# Design review: a nanobody against a TerB family protein

The target, a TerB family tellurite resistance protein from Candidatus Hydrogenedentes: MLERLNRHEQRCLMELLVYLTRADHTVMEAKREMLREYSELLEVELDSLDKTLTPEEVVPQFQSPASRVIVLQELFRLARLDGNFTIIEQSVLLDIASMMGFPMELVQKIETWVVDGLEWTLRGEDLLDEAAHTILRKA

The starting binder, a 117-residue nanobody: QVQLVESGGGLVQAGGSLRLSCAASGIIISGYFMAWYRQDPGKQRALVARILSEEYIRYDDSVKGRFTISRDNAKNTVHLQMNSLKPEDTAVYYCNAFDYNERKKYWGQGTQVTVSS

Backbone model:
């Protein structure tokens, strides 16, 4: 999905991901590791970002519905993938979604899609465990 | 060292209730996907309930409406309230913590639940 964003949009996504992480001062190391993974994947250096930018300044850079959906999907992934979605993160995410023009029903569908993907991943881990018990066994 | 310790299992008559507890140490449970699994003799562990977040909880269809998973982040504990128990709920129940970033599961030693007719 990220490859559907142009280079400028990828940098703007990184700005919003960093903003979301900085808004919550918890010591959840997993979110910081995810930012490094995004930085490597998108080839955007974290030190090159303008940490003074606000969502109001960055959101207008996403001019297509598809780019706005992808951005919101990635923000929800960052927020939820460590199992700890805080009230601060929820407030920031809903503000960004409102700025992007999403009605609440569509925000809920996007969030549900992210959560369903997480459940699909966790079920995939259970299949790995089953396979380890079932195939490539000795005699 | 990560340690999960289950308690609250035992023998109960059909229609009764039990509350399982899982005390975690060596991890902070809010950073993990916490779950309960069950294991029948000769079978693999099967998911009973999982907390994806406080708003998103998943249950196996066979326990939906009867079991409730919850967590207390302040006490670093996870619970499974088991109501309207049936003989087919008889199994060893395991607490599970999943580290998404390391793709690693941690397991407790299990607690036996036995439901008599």
């Amino acid at each position: 999905m990220l490859e559907r964003l142009n280079r400028h949009e990828q940098r703007c996504l990184m700005e919003l991901l960093v903003y979301l992480t900085r808004a919550d001062h918890t010591v959840m190391e997993a979110k910081r590791e995810m930012l490094r993974e995004y930085s490597e994947l998108l080839e955007v250096e974290l030190d090159s970002l303008d940490k003074t930018l606000t969502p109001e300044e960055v959101v207008p850079q996403f001019q297509s519905p598809a780019s706005r959906v992808i951005v919101l999907q990635e923000l929800f992934r960052l927020a939820r993938l460590d199992g700890n979605f805080t009230i601060i993160e929820q407030s920031v995410l809903l503000d960004i979604a409102s700025m992007m023009g999403f009605p609440m029903e569509l925000v809920q569908k996007i969030e549900t899609w992210v959560v369903d993907g997480l459940e699909w991943t966790l079920r995939g881990e259970d299949l790995l465990d089953e396979a380890a018990h079932t195939i490539l066994r000795k005699a | 060292q990560v340690q999960l310790v289950e308690s609250g299992g035992g023998l109960v008559q059909a229609g009764g209730s039990l509350r399982l507890s899982c005390a975690a140490s060596g991890i902070i449970i809010s950073g993990y996907f916490m779950a309960w699994y069950r294991q029948d003799p000769g079978k693999q562990r099967a998911l009973v309930a999982r907390i994806l977040s406080e708003e998103y909880i998943r249950y196996d269809d066979s326990v939906k409406g009867r079991f409730t998973i919850s967590r207390d982040n302040a006490k670093n504990t996870v619970h499974l309230q088991m109501n309207s128990l049936k003989p087919e709920d008889t199994a060893v129940y395991y607490c599970n913590a999943f580290d998404y970033n390391e793709r690693k599961k941690y397991w407790g030693q299990g607690t036996q639940v036995t439901v008599s007719s």

The site spans the target's R80 to N84 stretch and a helical face running from E111 to H133. That face mixes hydrophobic V115, L118 and L122 with acidic D116, E119, E125, D126 and D129. Numbering is sequential along each chain, not an antibody scheme.

All structures here are predicted, and every binding outcome is computed from them rather than measured. Each mutant is built on the working design, the best so far, and compared with it. Mutations always refer to the binder.

## CDR2 beside the hydrophobic patch

With L52->V and N101->S, the complex is predicted to be less stable. The shorter V52 trades the target's L118 for V115, while S101 loses a faint touch on the target's A30, E33 and M34. New backbone hydrogen bonds form in CDR1, but binder E55 also nears the like-charged target E111.

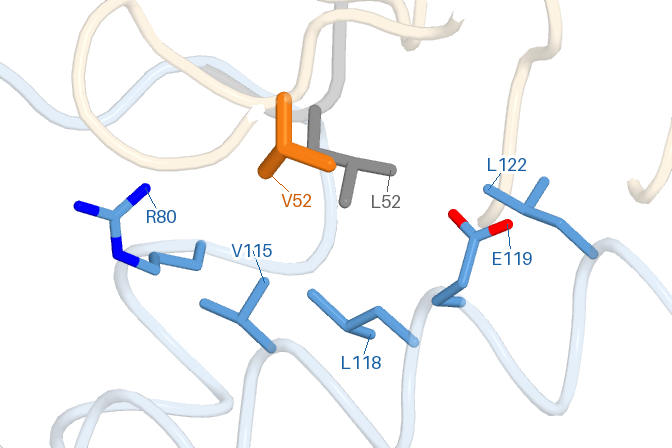
L52->V near target V115, L118 and L122, with the old side chain gray, the new one orange and target residues blue. Here and below, any dashes link polar atoms that lie close in one sampled model; the description keeps to bonds found in a majority of the models.

Predicted affinity after L52->M and R103->K is reduced. M52 reaches more of the target, adding V115 and E119 to L118, but K103 lacks arginine's salt bridge to target E125. That loss may outweigh the extra packing.

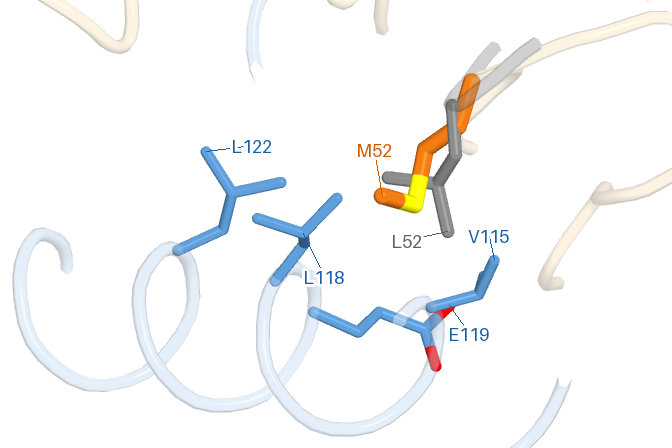
L52->M near target V115, L118, E119 and L122.

For the binder carrying I28->T, G31->I and L52->I, modelled association is less favorable. Position 28 stays off the target, and position 31 still only brushes target D82. Like valine, I52 shifts from the target's L118 to V115, a possible cost. The starting binder remains the working design.

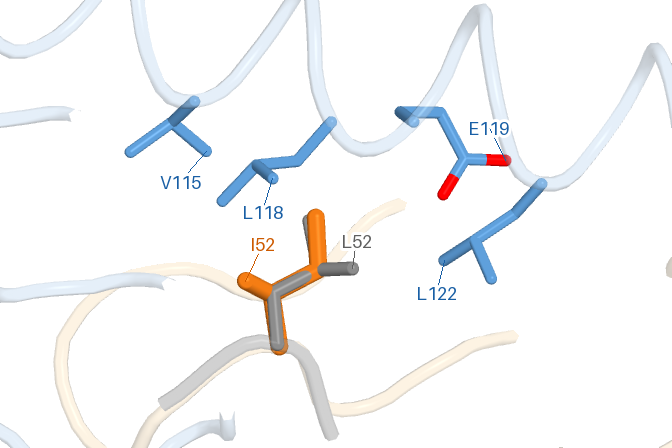
L52->I near target V115, L118, E119 and L122.

## Aromatic residues around the R80 to N84 stretch

The Y32->S, F33->L and K105->Y mutant is predicted to bind far less strongly, with no reliable binding pose. The F33 ring normally spans the target's L81, D82, G83, L118 and L122, and K105 pairs with its D126 and D129. Losing either the ring or the charge could be responsible; Y32 has little contact to lose.

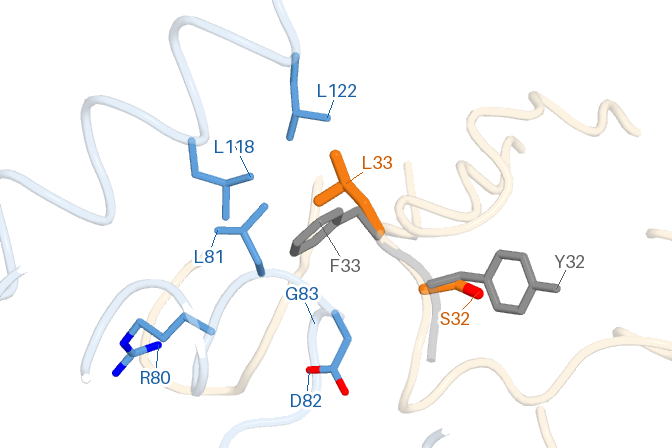
F33->L and Y32->S, laid onto the earlier design's pose, near target L81, D82, L118 and L122.

In this model, Y56->P leaves the binder far worse at binding, and its placement becomes uncertain. Y56 lies against the target's R80, E111 and V115 and hydrogen-bonds to E111. Proline removes both ring and hydroxyl, and may also distort CDR2.

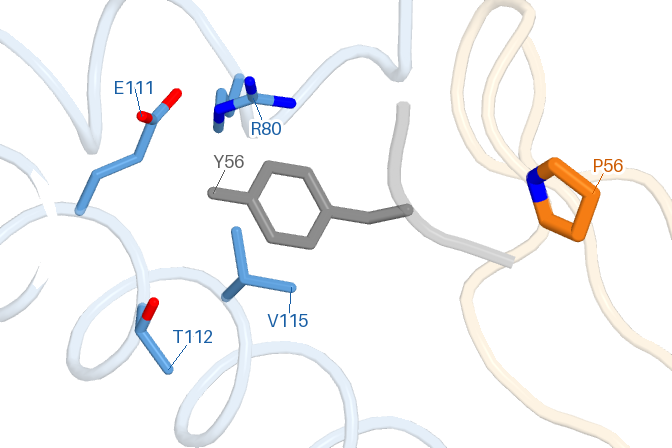
Y56->P, laid onto the earlier design's pose, near target R80, E111 and V115.

With S30->R, F33->Y and Y56->G in place, predicted binding is far worse, again without a dependable pose. Glycine strips away the same tyrosine contacts. However, the larger R30 beside the target's D82 to N84 loop, or the added hydroxyl at tightly packed position 33, could contribute.

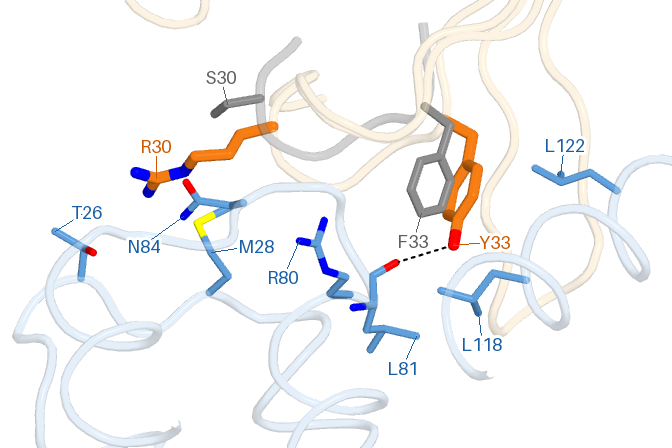
F33->Y and S30->R near target M28, L81, N84, L118 and L122.

## CDR2 along the helical face

Given L52->I and R58->Y, the complex is expected to be far more stable, and this becomes the working design. R58 has a salt bridge to the target's D116 and lies against E119. Y58 instead hydrogen-bonds to both side chain and backbone of D116 and covers V115 and E119. I52 now touches both V115 and L118, and binder Y56 gains a hydrogen bond to target T112.

Tyrosine seems suited to this boundary between hydrophobic and acidic surface. Since I52 also appears in a weaker mutant, Y58 is the likelier driver, though it is not tested alone.

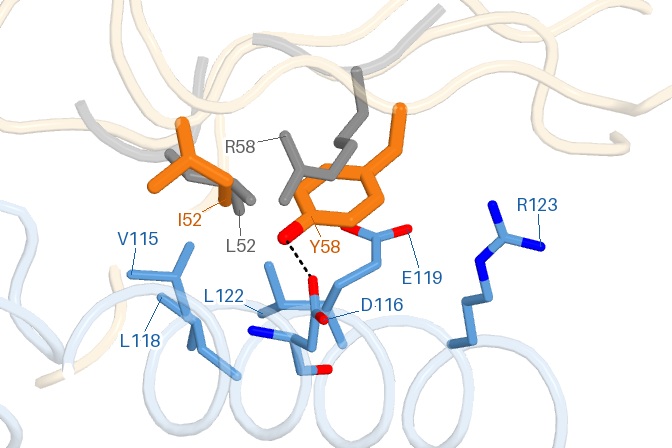
R58->Y and L52->I near target V115, D116, L118 and E119.

Computed affinity after Y59->P is improved, and the proline is carried forward. Either residue only grazes target R123, so direct contacts do not explain the gain. Nearby, binder R50 gains a salt bridge to target D126 and I52 reaches target E119, while binder L47 leaves R123. Proline may subtly reposition the strand.

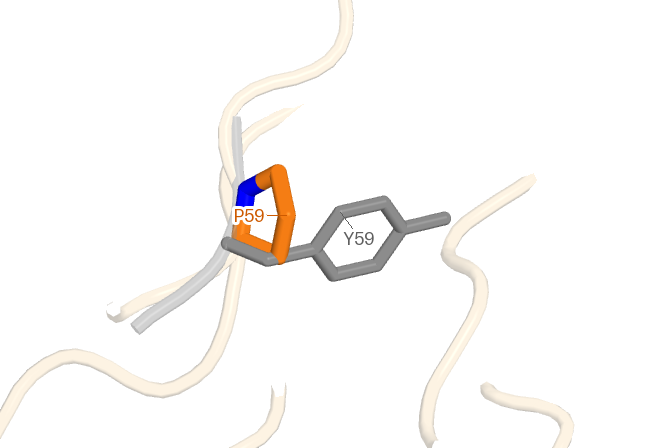
Y59->P, with no target residue close enough to be drawn.

## CDR3 and its neighbors at the interface

For the binder carrying G31->I, E55->D and Y100->R, predicted association is on par with the working design, which is kept. I31 gains packing on the target's N84, while R100 retains its D82 but loses L81. Position 55 has no steady contact either way. The small changes may cancel.

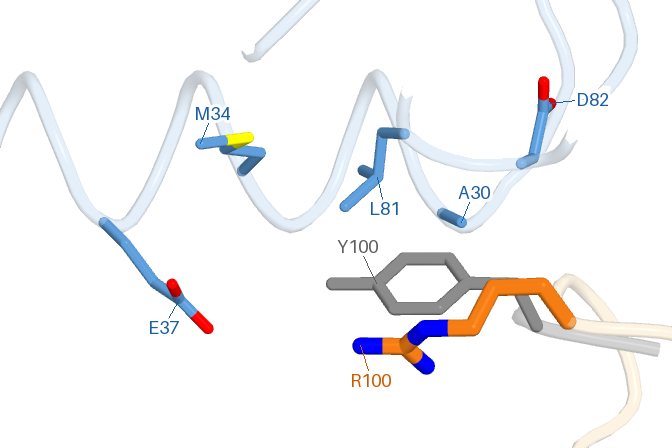
Y100->R near target A30, M34, L81 and D82.

The D99->S and Y100->R mutant seems, by prediction, to bind about as strongly, and is not adopted. Position 99 stays clear of the target. R100 now rests on target L81 and hydrogen-bonds to its backbone, but gives up D82, and binder R103 loses its salt bridge to target E125. Position 100 appears to tolerate arginine without clear benefit.

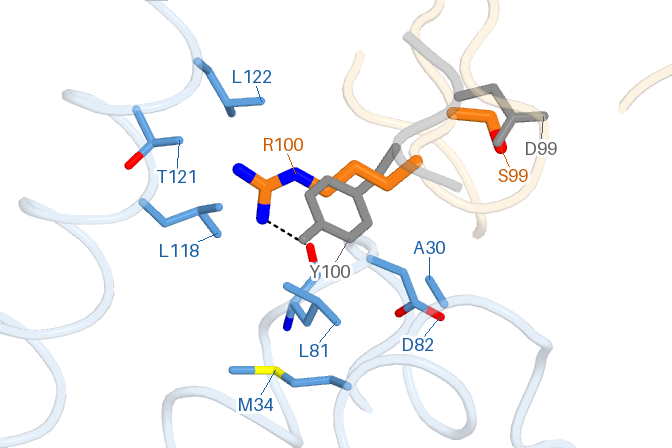
Y100->R and D99->S near target L81, D82, L118 and L122.

In the model, S53->R with K105->L makes binding far worse and leaves no trustworthy pose. Leucine cannot replace the K105 salt bridges to the target's D126 and D129. Arginine at 53 also puts bulk and like charge where serine just skims target R80. Either could be enough.

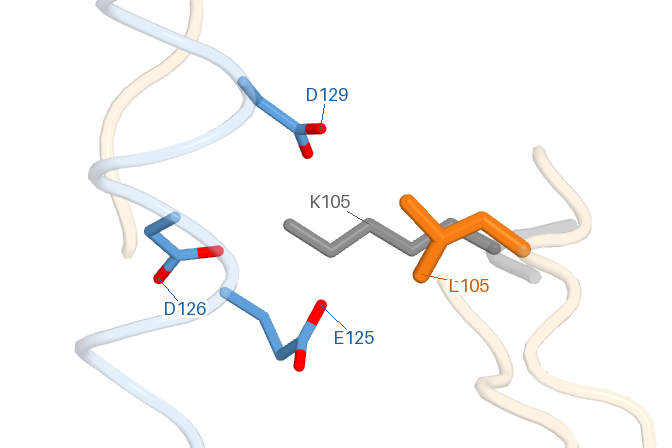
K105->L, laid onto the earlier design's pose, near target E125, D126 and D129.

With F33->V and Y100->R, the binder is expected to bind worse. Of the broad F33 footprint, valine keeps only a slight touch on target L122. R100 gains backbone hydrogen bonds to the target's R80, L81 and G83, apparently without compensating. As R100 occurs in two neutral mutants, the missing ring is the likelier cause.

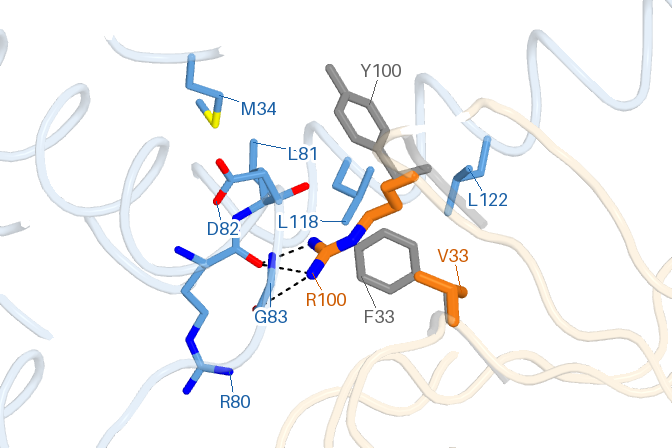
Y100->R and F33->V near target R80, L81, G83, L118 and L122.

Given F33->M and Y100->F, the modelled complex is less stable. M33 holds the target's L118 and L122 but releases L81, D82 and G83, and F100 also loses D82. Both mutations thin the contact with this loop, so hydrophobic character alone seems insufficient.

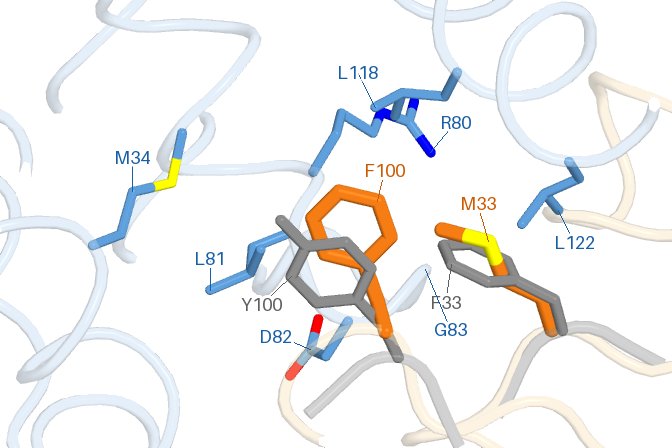
F33->M and Y100->F near target L81, D82, G83, L118 and L122.

## The rim of the site and the acidic patch

Predicted affinity after S30->K, G31->I and K105->R is improved, and all three join the working design. R105 preserves the salt bridges to the target's D126 and D129 and adds a hydrogen bond to the E125 backbone, as its branched, donor-rich tip allows. I31 rests against target N84, while K30 only brushes target G83 and F85. R105 is a plausible source of the gain, but no mutant isolates it.

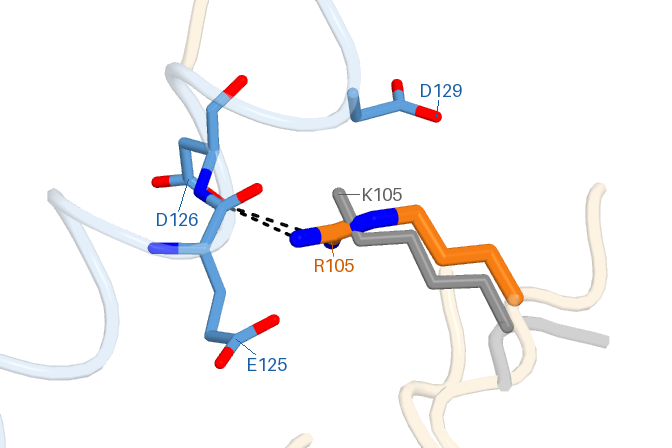
K105->R near target E125, D126 and D129.

For the binder carrying S53->Y, computed association is strongly disfavored, and no clear pose emerges. Serine makes only slight contact with target R80, so there is little to lose. More likely, a large ring does not fit here.

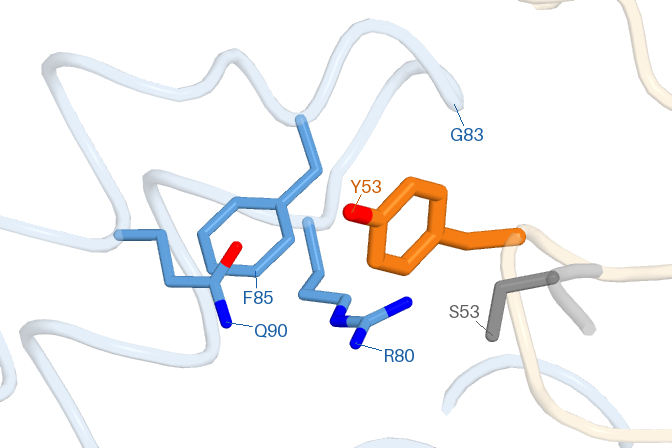
S53->Y, laid onto the earlier design's pose, near target R80, G83 and F85.

The R50->N, Y58->R and R103->T mutant is predicted to bind far less strongly and cannot be placed with confidence. Neutral, short N50 cannot supply the R50 salt bridges to the target's E119 and D126. R58 reverses the tyrosine substitution at target D116, while T103 sacrifices only a marginal contact with target E125. The first two are the likelier causes.

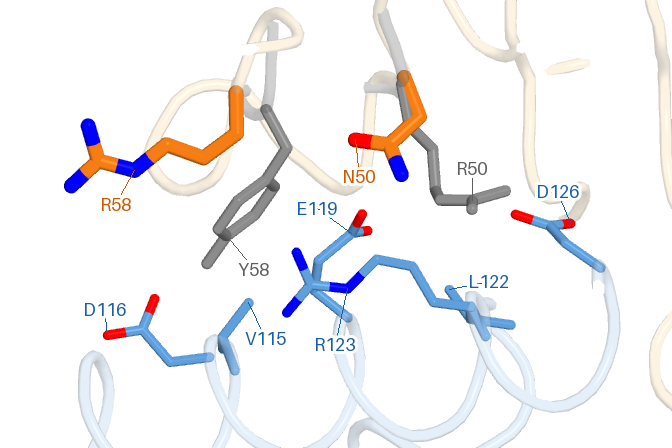
Y58->R and R50->N, laid onto the earlier design's pose, near target D116, E119, L122 and D126.

In this model, K30->E with S53->R leaves binding far worse and the pose unresolved. K30 has only light contacts, although glutamate could be repelled by target D82. The result fits crowding at position 53, since every mutant that enlarges it loses its pose.

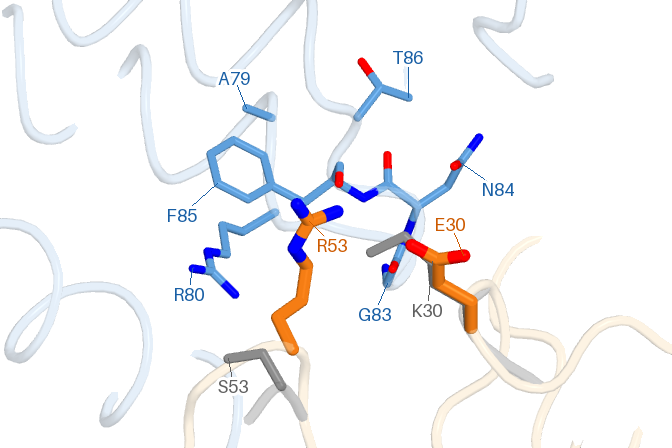
S53->R and K30->E, laid onto the earlier design's pose, near target R80, G83, N84 and F85.

## The whole interface

The best design carries S30->K, G31->I, L52->I, R58->Y, Y59->P and K105->R. It is predicted to bind far better than the start, with a confidently modelled interface.

Its sequence: QVQLVESGGGLVQAGGSLRLSCAASGIIIKIYFMAWYRQDPGKQRALVARIISEEYIYPDDSVKGRFTISRDNAKNTVHLQMNSLKPEDTAVYYCNAFDYNERKRYWGQGTQVTVSS

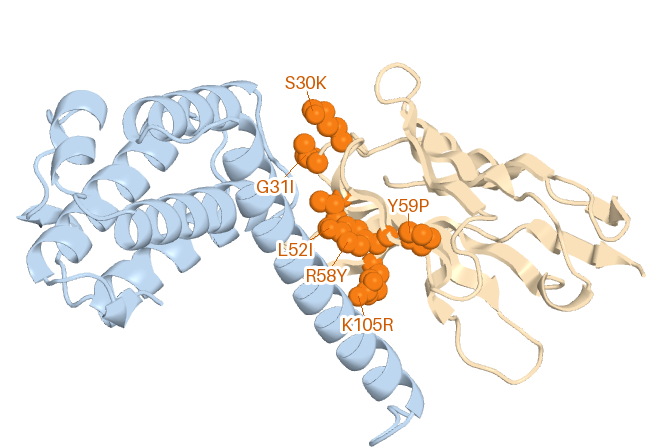
The final complex, with the target pale blue, the binder pale orange and side chains that differ from the start as orange spheres.

The predictions favor a binder with aromatic contacts flanked by positive charge. F33 joins the target's D82 to G83 loop to L118 and L122. Y56 and Y58 combine packing on target V115 with hydrogen bonds to E111, T112 and D116. Hydrophobic I52 fills in between, though its advantage is seen only alongside Y58. R50 and R105 meet the target's acidic E119, D126 and D129. Proline is favored at 59, probably indirectly, and position 100 accepts tyrosine or arginine.

The models argue against enlarging S53 or removing the Y56 side chain. With less certainty, because these mutations come in combinations, they also disfavor replacing F33 or taking the positive charge from 50 or 105.